# Refining a nanobody against a 2OG-Fe(II) oxygenase

The target is a 2OG-Fe(II) oxygenase from Bacteroidota.

Target sequence: MIKGVRNNERVLYKDQAYATFIWERLKNFAPEGKDSRNASGVNELFRFYKYSTGQRFKMHKDGSFERNRFEASQYTFMIYLNEAYTGGETIFASGEVIRPETGTALVFHHPLRHEGSMLTAGVKYVLRTDIMYK

Starting nanobody, numbered sequentially along its chain: QVQLVESGGGLVQAGGSLRLSCAASGYTDDILIMGWFRQAPGKEREGVAAMFGDGRFTLYADSVKGRFTISRDKGKNTVYLQMDSLKPEDTATYYCAAPSMEDDSGVKQQWGQGTQVTVSS

Backbone model:
């Protein structure tokens, strides 16, 4: 755990059924993979993030999930699960700011630097996984 | 102690409708993911529909898209599955599922006991 980068709570949740559901909706929209690889699925290892007031996720890059030497993730998929809070924007290093709305999904390349801004009121929940490539 | 209880199953003619309910109790946090799954005899359990957040993001299996609708009461832990234009292929035991944030041991998928749906031709 890298405490200096984030102080929100994270819980891992493995669920192949939800990964399959998401993949069936994403597969026609999944970004073209870097290095001539093709999108092959959604990572069944989900990350639930819970932000309480005063918590944040500092500017960072996402890591790749490497399943094996032939299959690894390249894009982050995340969904805001609620919106009744203050703060908690997703801010990219480019300066783009995404204000959370319940059910909004983001897809971005893992190395794209971003942060989750400090929550000043309420509780924020985010579901994150990865788009897999091979 | 968390509990999910399905209801609303039964026997229906092809082309008919049923509405399933799933009542959740014992959860200490808001339930942010609710799903319906089904299992026919001799087959693996499959996802049917899922709902994230307050219901603004939903997913459906292709086999039920346009016929089934997942919904919930605002601010409540009851989720529904409206099943229209039912086909004999929809015959299965239907389960609702939701993860629970039990403690430091992580997230565990909780399952109901199931409700039988039988669609006659």
């Amino acid at each position: 755990m890298i405490k200096g980068v984030r102080n929100n709570e994270r819980v891992l949740y493995k669920d192949q059924a939800y990964a399959t559901f998401i993949w069936e909706r994403l597969k026609n929209f999944a970004p073209e993979g870097k290095d001539s690889r093709n999108a092959s699925g959604v990572n069944e290892l989900f990350r639930f993030y819970k932000y309480s007031t005063g918590q944040r996720f500092k500017m960072h890059k996402d890591g790749s999930f490497e399943r094996n030497r032939f299959e690894a993730s390249q894009y982050t998929f995340m969904i805001y699960l609620n919106e009744a809070y203050t703060g908690g924007e997703t801010i990219f290093a480019s300066g783009e700011v995404i204000r959370p709305e319940t059910g909004t999904a983001l897809v971005f390349h893992h190395p794209l630097r971003h942060e989750g801004s400090m929550l000043t009121a309420g509780v924020k929940y985010v579901l994150r996984t990865d788009i897999m490539y091979k | 102690q968390v509990q999910l209880v399905e209801s609303g199953g039964g026997l229906v003619q092809a082309g008919g409708s049923l509405r399933l309910s799933c009542a959740a109790s014992g959860y200490t946090d808001d339930i942010l993911i609710m799903g319906w799954f089904r299992q026919a005899p001799g087959k693996e359990r499959e996802g049917v529909a899922a709902m994230f957040g307050d219901g603004r993001f939903t997913l459906y299996a292709d086999s039920v898209k346009g016929r089934f609708t997942i919904s919930r009461d605002k601010g409540k832990n009851t989720v529904y599955l409206q099943m229209d234009s039912l086909k004999p292929e929809d015959t299965a035991t239907y389960y609702c599922a939701a993860p629970s944030m039990e403690d430091d041991s992580g997230v565990k998928q909780q399952w109901g006991q199931g409700t039988q749906v039988t669609v006659s031709s």

All structures and effects on binding described here are computed predictions, not laboratory measurements.

## 1. What do F52K and A97F do?

The pair reduces predicted binding, so the starting design remains the parent sequence, the best so far. The binder's F52, in CDR2, rests against target L81 and L127, while its A97 grazes target Y18. The variant cannot be placed reliably. A charge among leucines may be costly, as may extra bulk at 97.

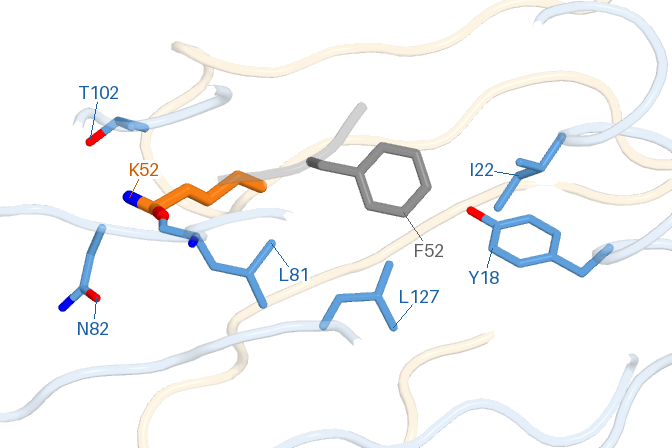
F52K near target Y18, L81 and L127, with the old side chain gray, the new one orange and target residues blue. Each close-up shows one of several predicted models, with close polar atoms joined by dashes; the description keeps to bonds found in a majority of the models.

## 2. How do I33V and A50S fare?

This variant scores below the parent sequence and is dropped. Binder I33 contacts target Y18 and L127, and binder A50 meets Y18 and F21 on a target helix. No dependable complex emerges, perhaps because a shorter chain or a new hydroxyl suits this hydrophobic patch poorly.

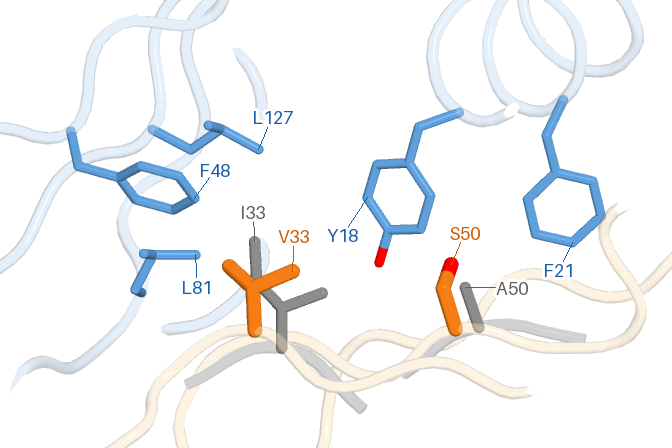
I33V and A50S beside target Y18, F21 and L127.

## 3. What happens with M101W and S105R?

Predicted binding is improved, and both CDR3 substitutions are kept. Where M101 only brushes target V11, W101 lies against V11, F48, K50 and Y125, and binder V107 picks up target F48. The broad ring plausibly covers these strands well. Position 105 has no lasting contact before or after, but its contribution cannot be separated out.

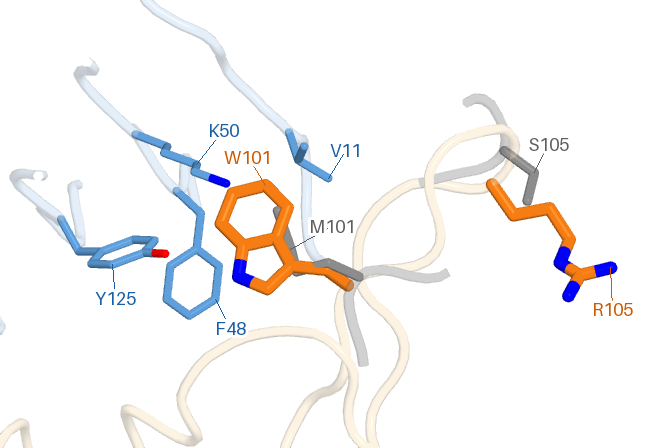
M101W and S105R with target V11, F48, K50 and Y125.

## 4. Does D104G make a difference?

It brings a predicted loss and is discarded. Binder D104 has no consistent target partner here, and the variant's placement is uncertain, so the contacts do not explain the result.

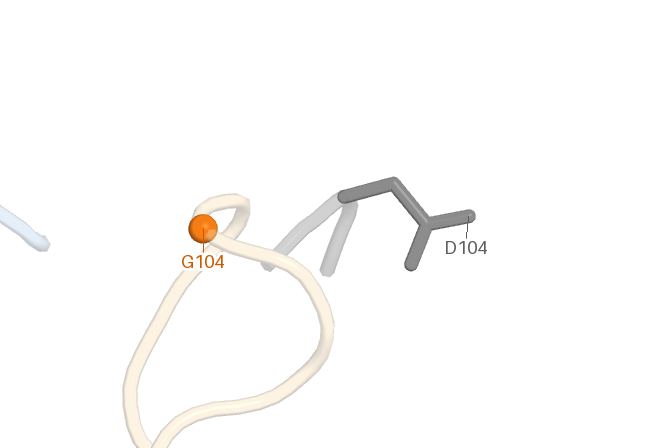
D104G overlaid on the parent's pose, with no target residue near enough to draw.

## 5. What about G35N and G53V?

The nanobody is predicted to bind far worse, so both glycines stay. Binder G35 lightly touches target Y18, as G53 does target L81 and T102. The variant finds no convincing fit, suggesting that at least one site lacks room for a side chain.

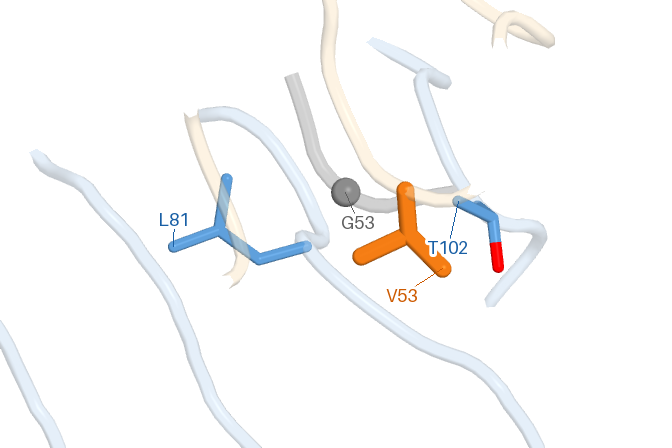
G53V next to target L81 and T102.

## 6. Where do D29Y and G53L lead?

They lead to a large predicted loss, and neither is kept. Tyrosine cannot maintain binder D29's salt bridge to target K50, and leucine again adds bulk at 53. Either could be responsible, and the modelled complex is too uncertain to say which.

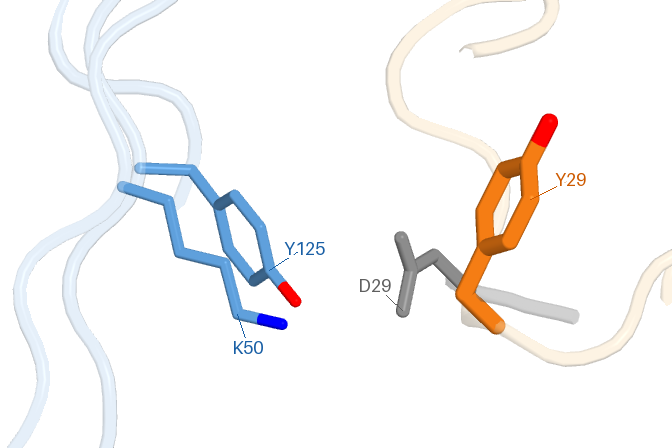
D29Y overlaid on the parent's pose, near target K50 and Y125.

## 7. How do I33W and D54T compare?

They score far below the parent sequence, which stands. Binder I33 nestles among target Y18, F48 and L127, while binder D54 meets target T102. Tryptophan may overfill the isoleucine's space, though with two changes and no trustworthy pose, that is an inference.

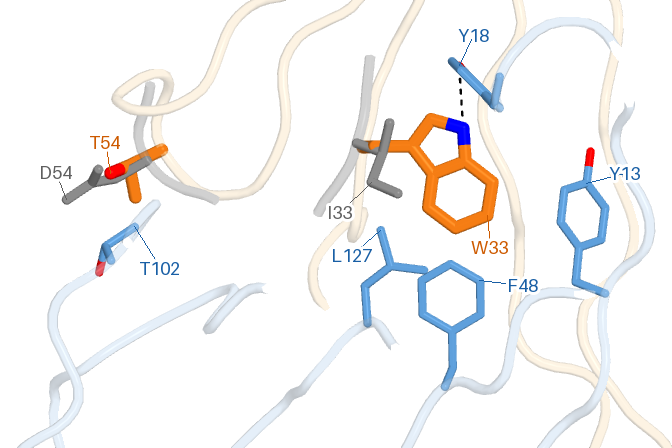
I33W and D54T with target Y18, F48, T102 and L127.

## 8. What follows from A50G and T58A?

Predicted binding is reduced, and the pair is set aside. Binder A50 sits against target F21, and binder T58 skims target R25. The new contacts are unresolved. As in step 2, alanine's small nonpolar side chain may be missed, but neither step isolates it.

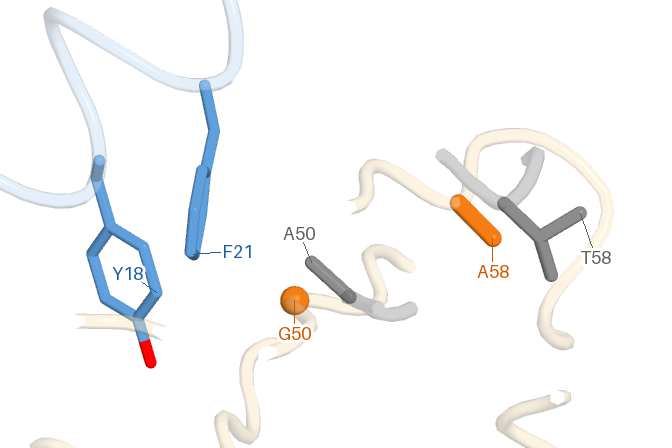
A50G and T58A with target Y18 and F21.

## 9. What do P99L and G106E change?

This design is predicted to bind much more tightly and becomes the parent sequence. Binder P99 hardly reaches target Y13 and F48, whereas L99 settles against both rings, a natural setting for leucine. Position 106 remains at the fringe of target V11.

Binder D30 also gains a hydrogen bond to target Y125, and binder L32 reaches target F48, while Q109 loses its hydrogen bond to target Y13. The pair may therefore help CDR1 settle as well as CDR3.

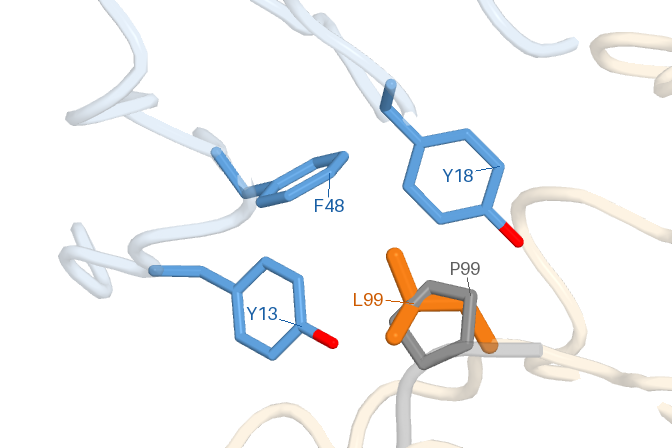
P99L among target Y13, Y18 and F48.

## 10. What is the effect of D54E and F57L?

Together they give a predicted gain and are carried forward. Binder E54 retains contact with target T102. The smaller L57 keeps target I79 and G103 but gives up R25 and F77. The contacts offer no clear reason for the improvement.

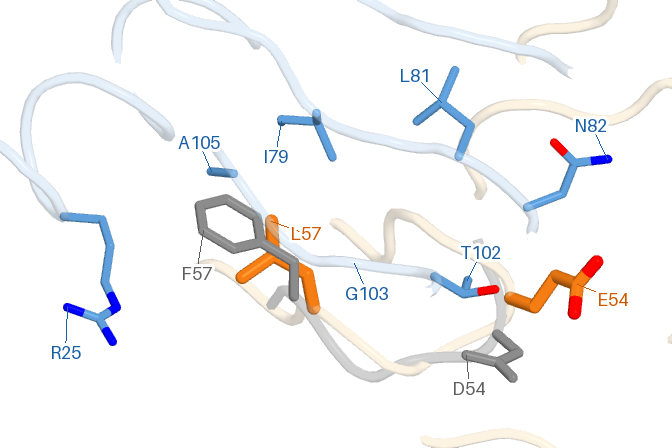
F57L and D54E near target R25, I79, T102 and G103.

## 11. How do D104Q and V107Y play out?

Predicted binding is greatly reduced, so both are rejected. By now, binder D104 touches target E9 and forms a salt bridge with K50; neutral Q104 holds neither. Binder V107 fits against target V11, Y13 and F48, but Y107 retains only V11. Both the lost charge pair and the poorer nonpolar fit could matter.

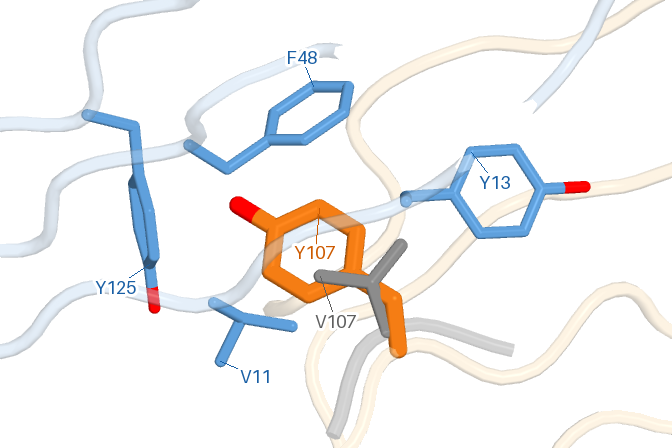
V107Y beside target V11, Y13 and F48.

## 12. What does L59S do?

It scores above the parent sequence and is adopted. Binder L59 leans on target F21, I22 and R25; S59 stays against F21 and hydrogen bonds to its backbone. Meanwhile, binder F52 trades target L81 for F21, and binder E54 forms a backbone hydrogen bond with target L81, although it nears the like-charged E83. The small polar residue may let CDR2 seat more favorably.

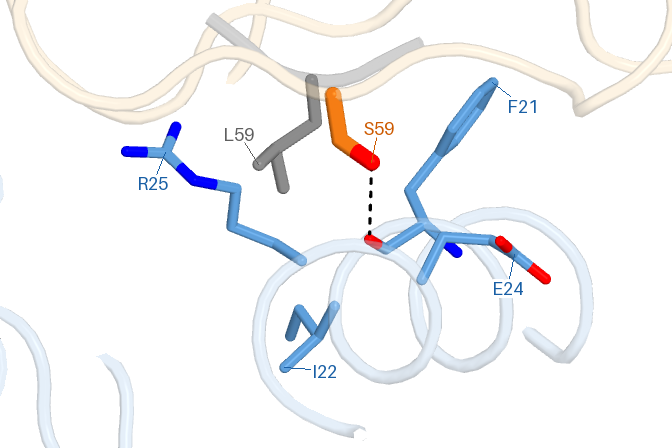
L59S with target F21, I22, E24 and R25.

## 13. How does W101I fare?

The variant is predicted to bind more weakly, so tryptophan stays. Binder W101 now spans target E9, R10, V11, F48, Y49, K50 and Y125, of which isoleucine keeps only V11 and Y125. A short, branched side chain probably lacks the reach for this surface.

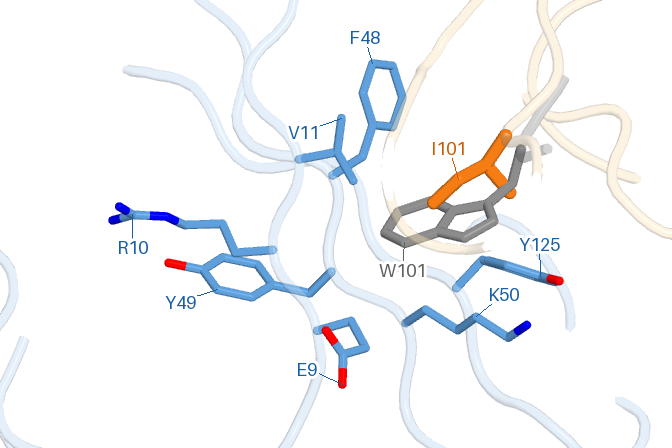
W101I with target E9, V11, F48, K50 and Y125.

## 14. What comes of G53M and W101V?

A large predicted loss leaves the parent sequence in place. No reliable pose is found. Valine may fall short of tryptophan's contacts, as isoleucine does, while methionine may crowd the spot where binder G53 approaches target L81.

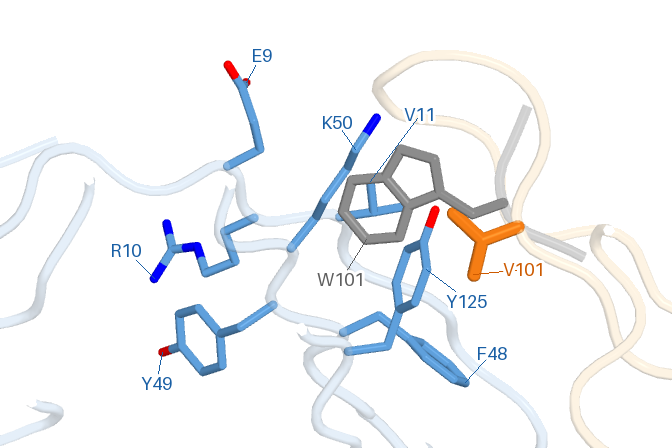
W101V with target E9, V11, F48, K50 and Y125.

## 15. What happens with D30S and R56Y?

Predicted binding is essentially unchanged, and the parent sequence is retained. Binder S30 loses aspartate's hydrogen bond to target Y125. Where binder R56 meets only target T102, Y56 spreads over Y80 to E83 and E101 to G103, hydrogen bonding to E83. A loss and a gain may cancel.

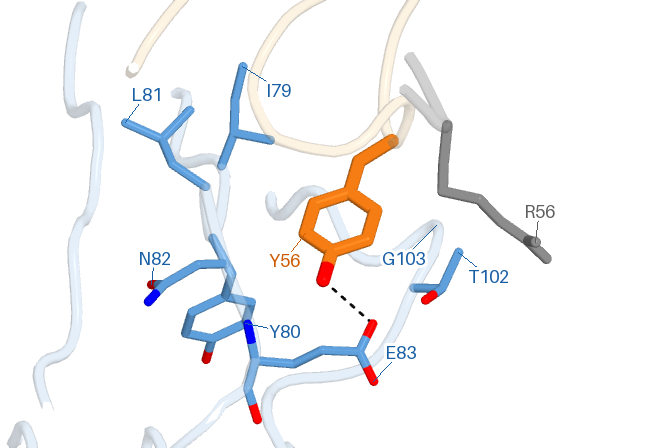
R56Y near target Y80, L81, E83 and T102.

## 16. What do W101M and D104G do?

The variant scores about level with the parent sequence and does not replace it. Binder M101 keeps all of tryptophan's target partners except R10, perhaps because it is long and flexible. Position 104 stays peripheral, and binder D30 loses its hydrogen bond to target Y125. Set against steps 3 and 4, this suggests that the value of these residues depends on their surroundings.

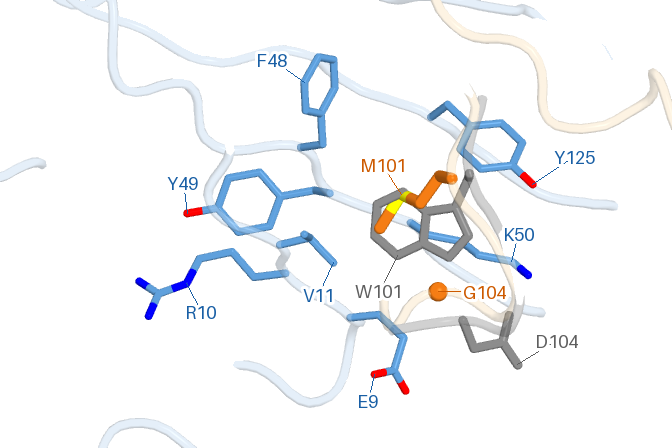
W101M and D104G with target E9, V11, F48, K50 and Y125.

## What does this target want from a binder?

The best design comes from step 12 and is predicted to bind far better than the start. It carries D54E, F57L, L59S, P99L, M101W, S105R and G106E.

Final sequence: QVQLVESGGGLVQAGGSLRLSCAASGYTDDILIMGWFRQAPGKEREGVAAMFGEGRLTSYADSVKGRFTISRDKGKNTVYLQMDSLKPEDTATYYCAALSWEDDREVKQQWGQGTQVTVSS

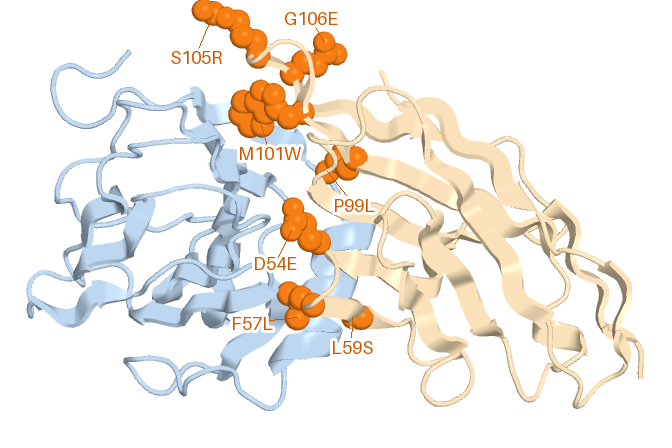
The final complex, with the target pale blue, the binder pale orange and side chains that differ from the start as orange spheres.

The predictions favor hydrophobic CDR3 side chains over the target's strands: L99 and V107 against target Y13 and F48, and a long residue at 101 reaching from target V11 to K50 and Y125. Tryptophan serves there, and methionine may too.

Binder I33, A50 and F52 cover the target helix at Y18, F21 and I22, with L57 against target I79. Hydrogen bonds complement this nonpolar core, linking binder D30 to target Y125, and binder S59 and E54 to the target backbone at F21 and L81. Among the retained substitutions, only L59S shows a predicted gain on its own.

The predictions disfavor short, branched residues at 101. On the less certain evidence of paired substitutions, they also favor keeping G53, I33 and A50, and avoiding lysine at 52 or tyrosine at 107.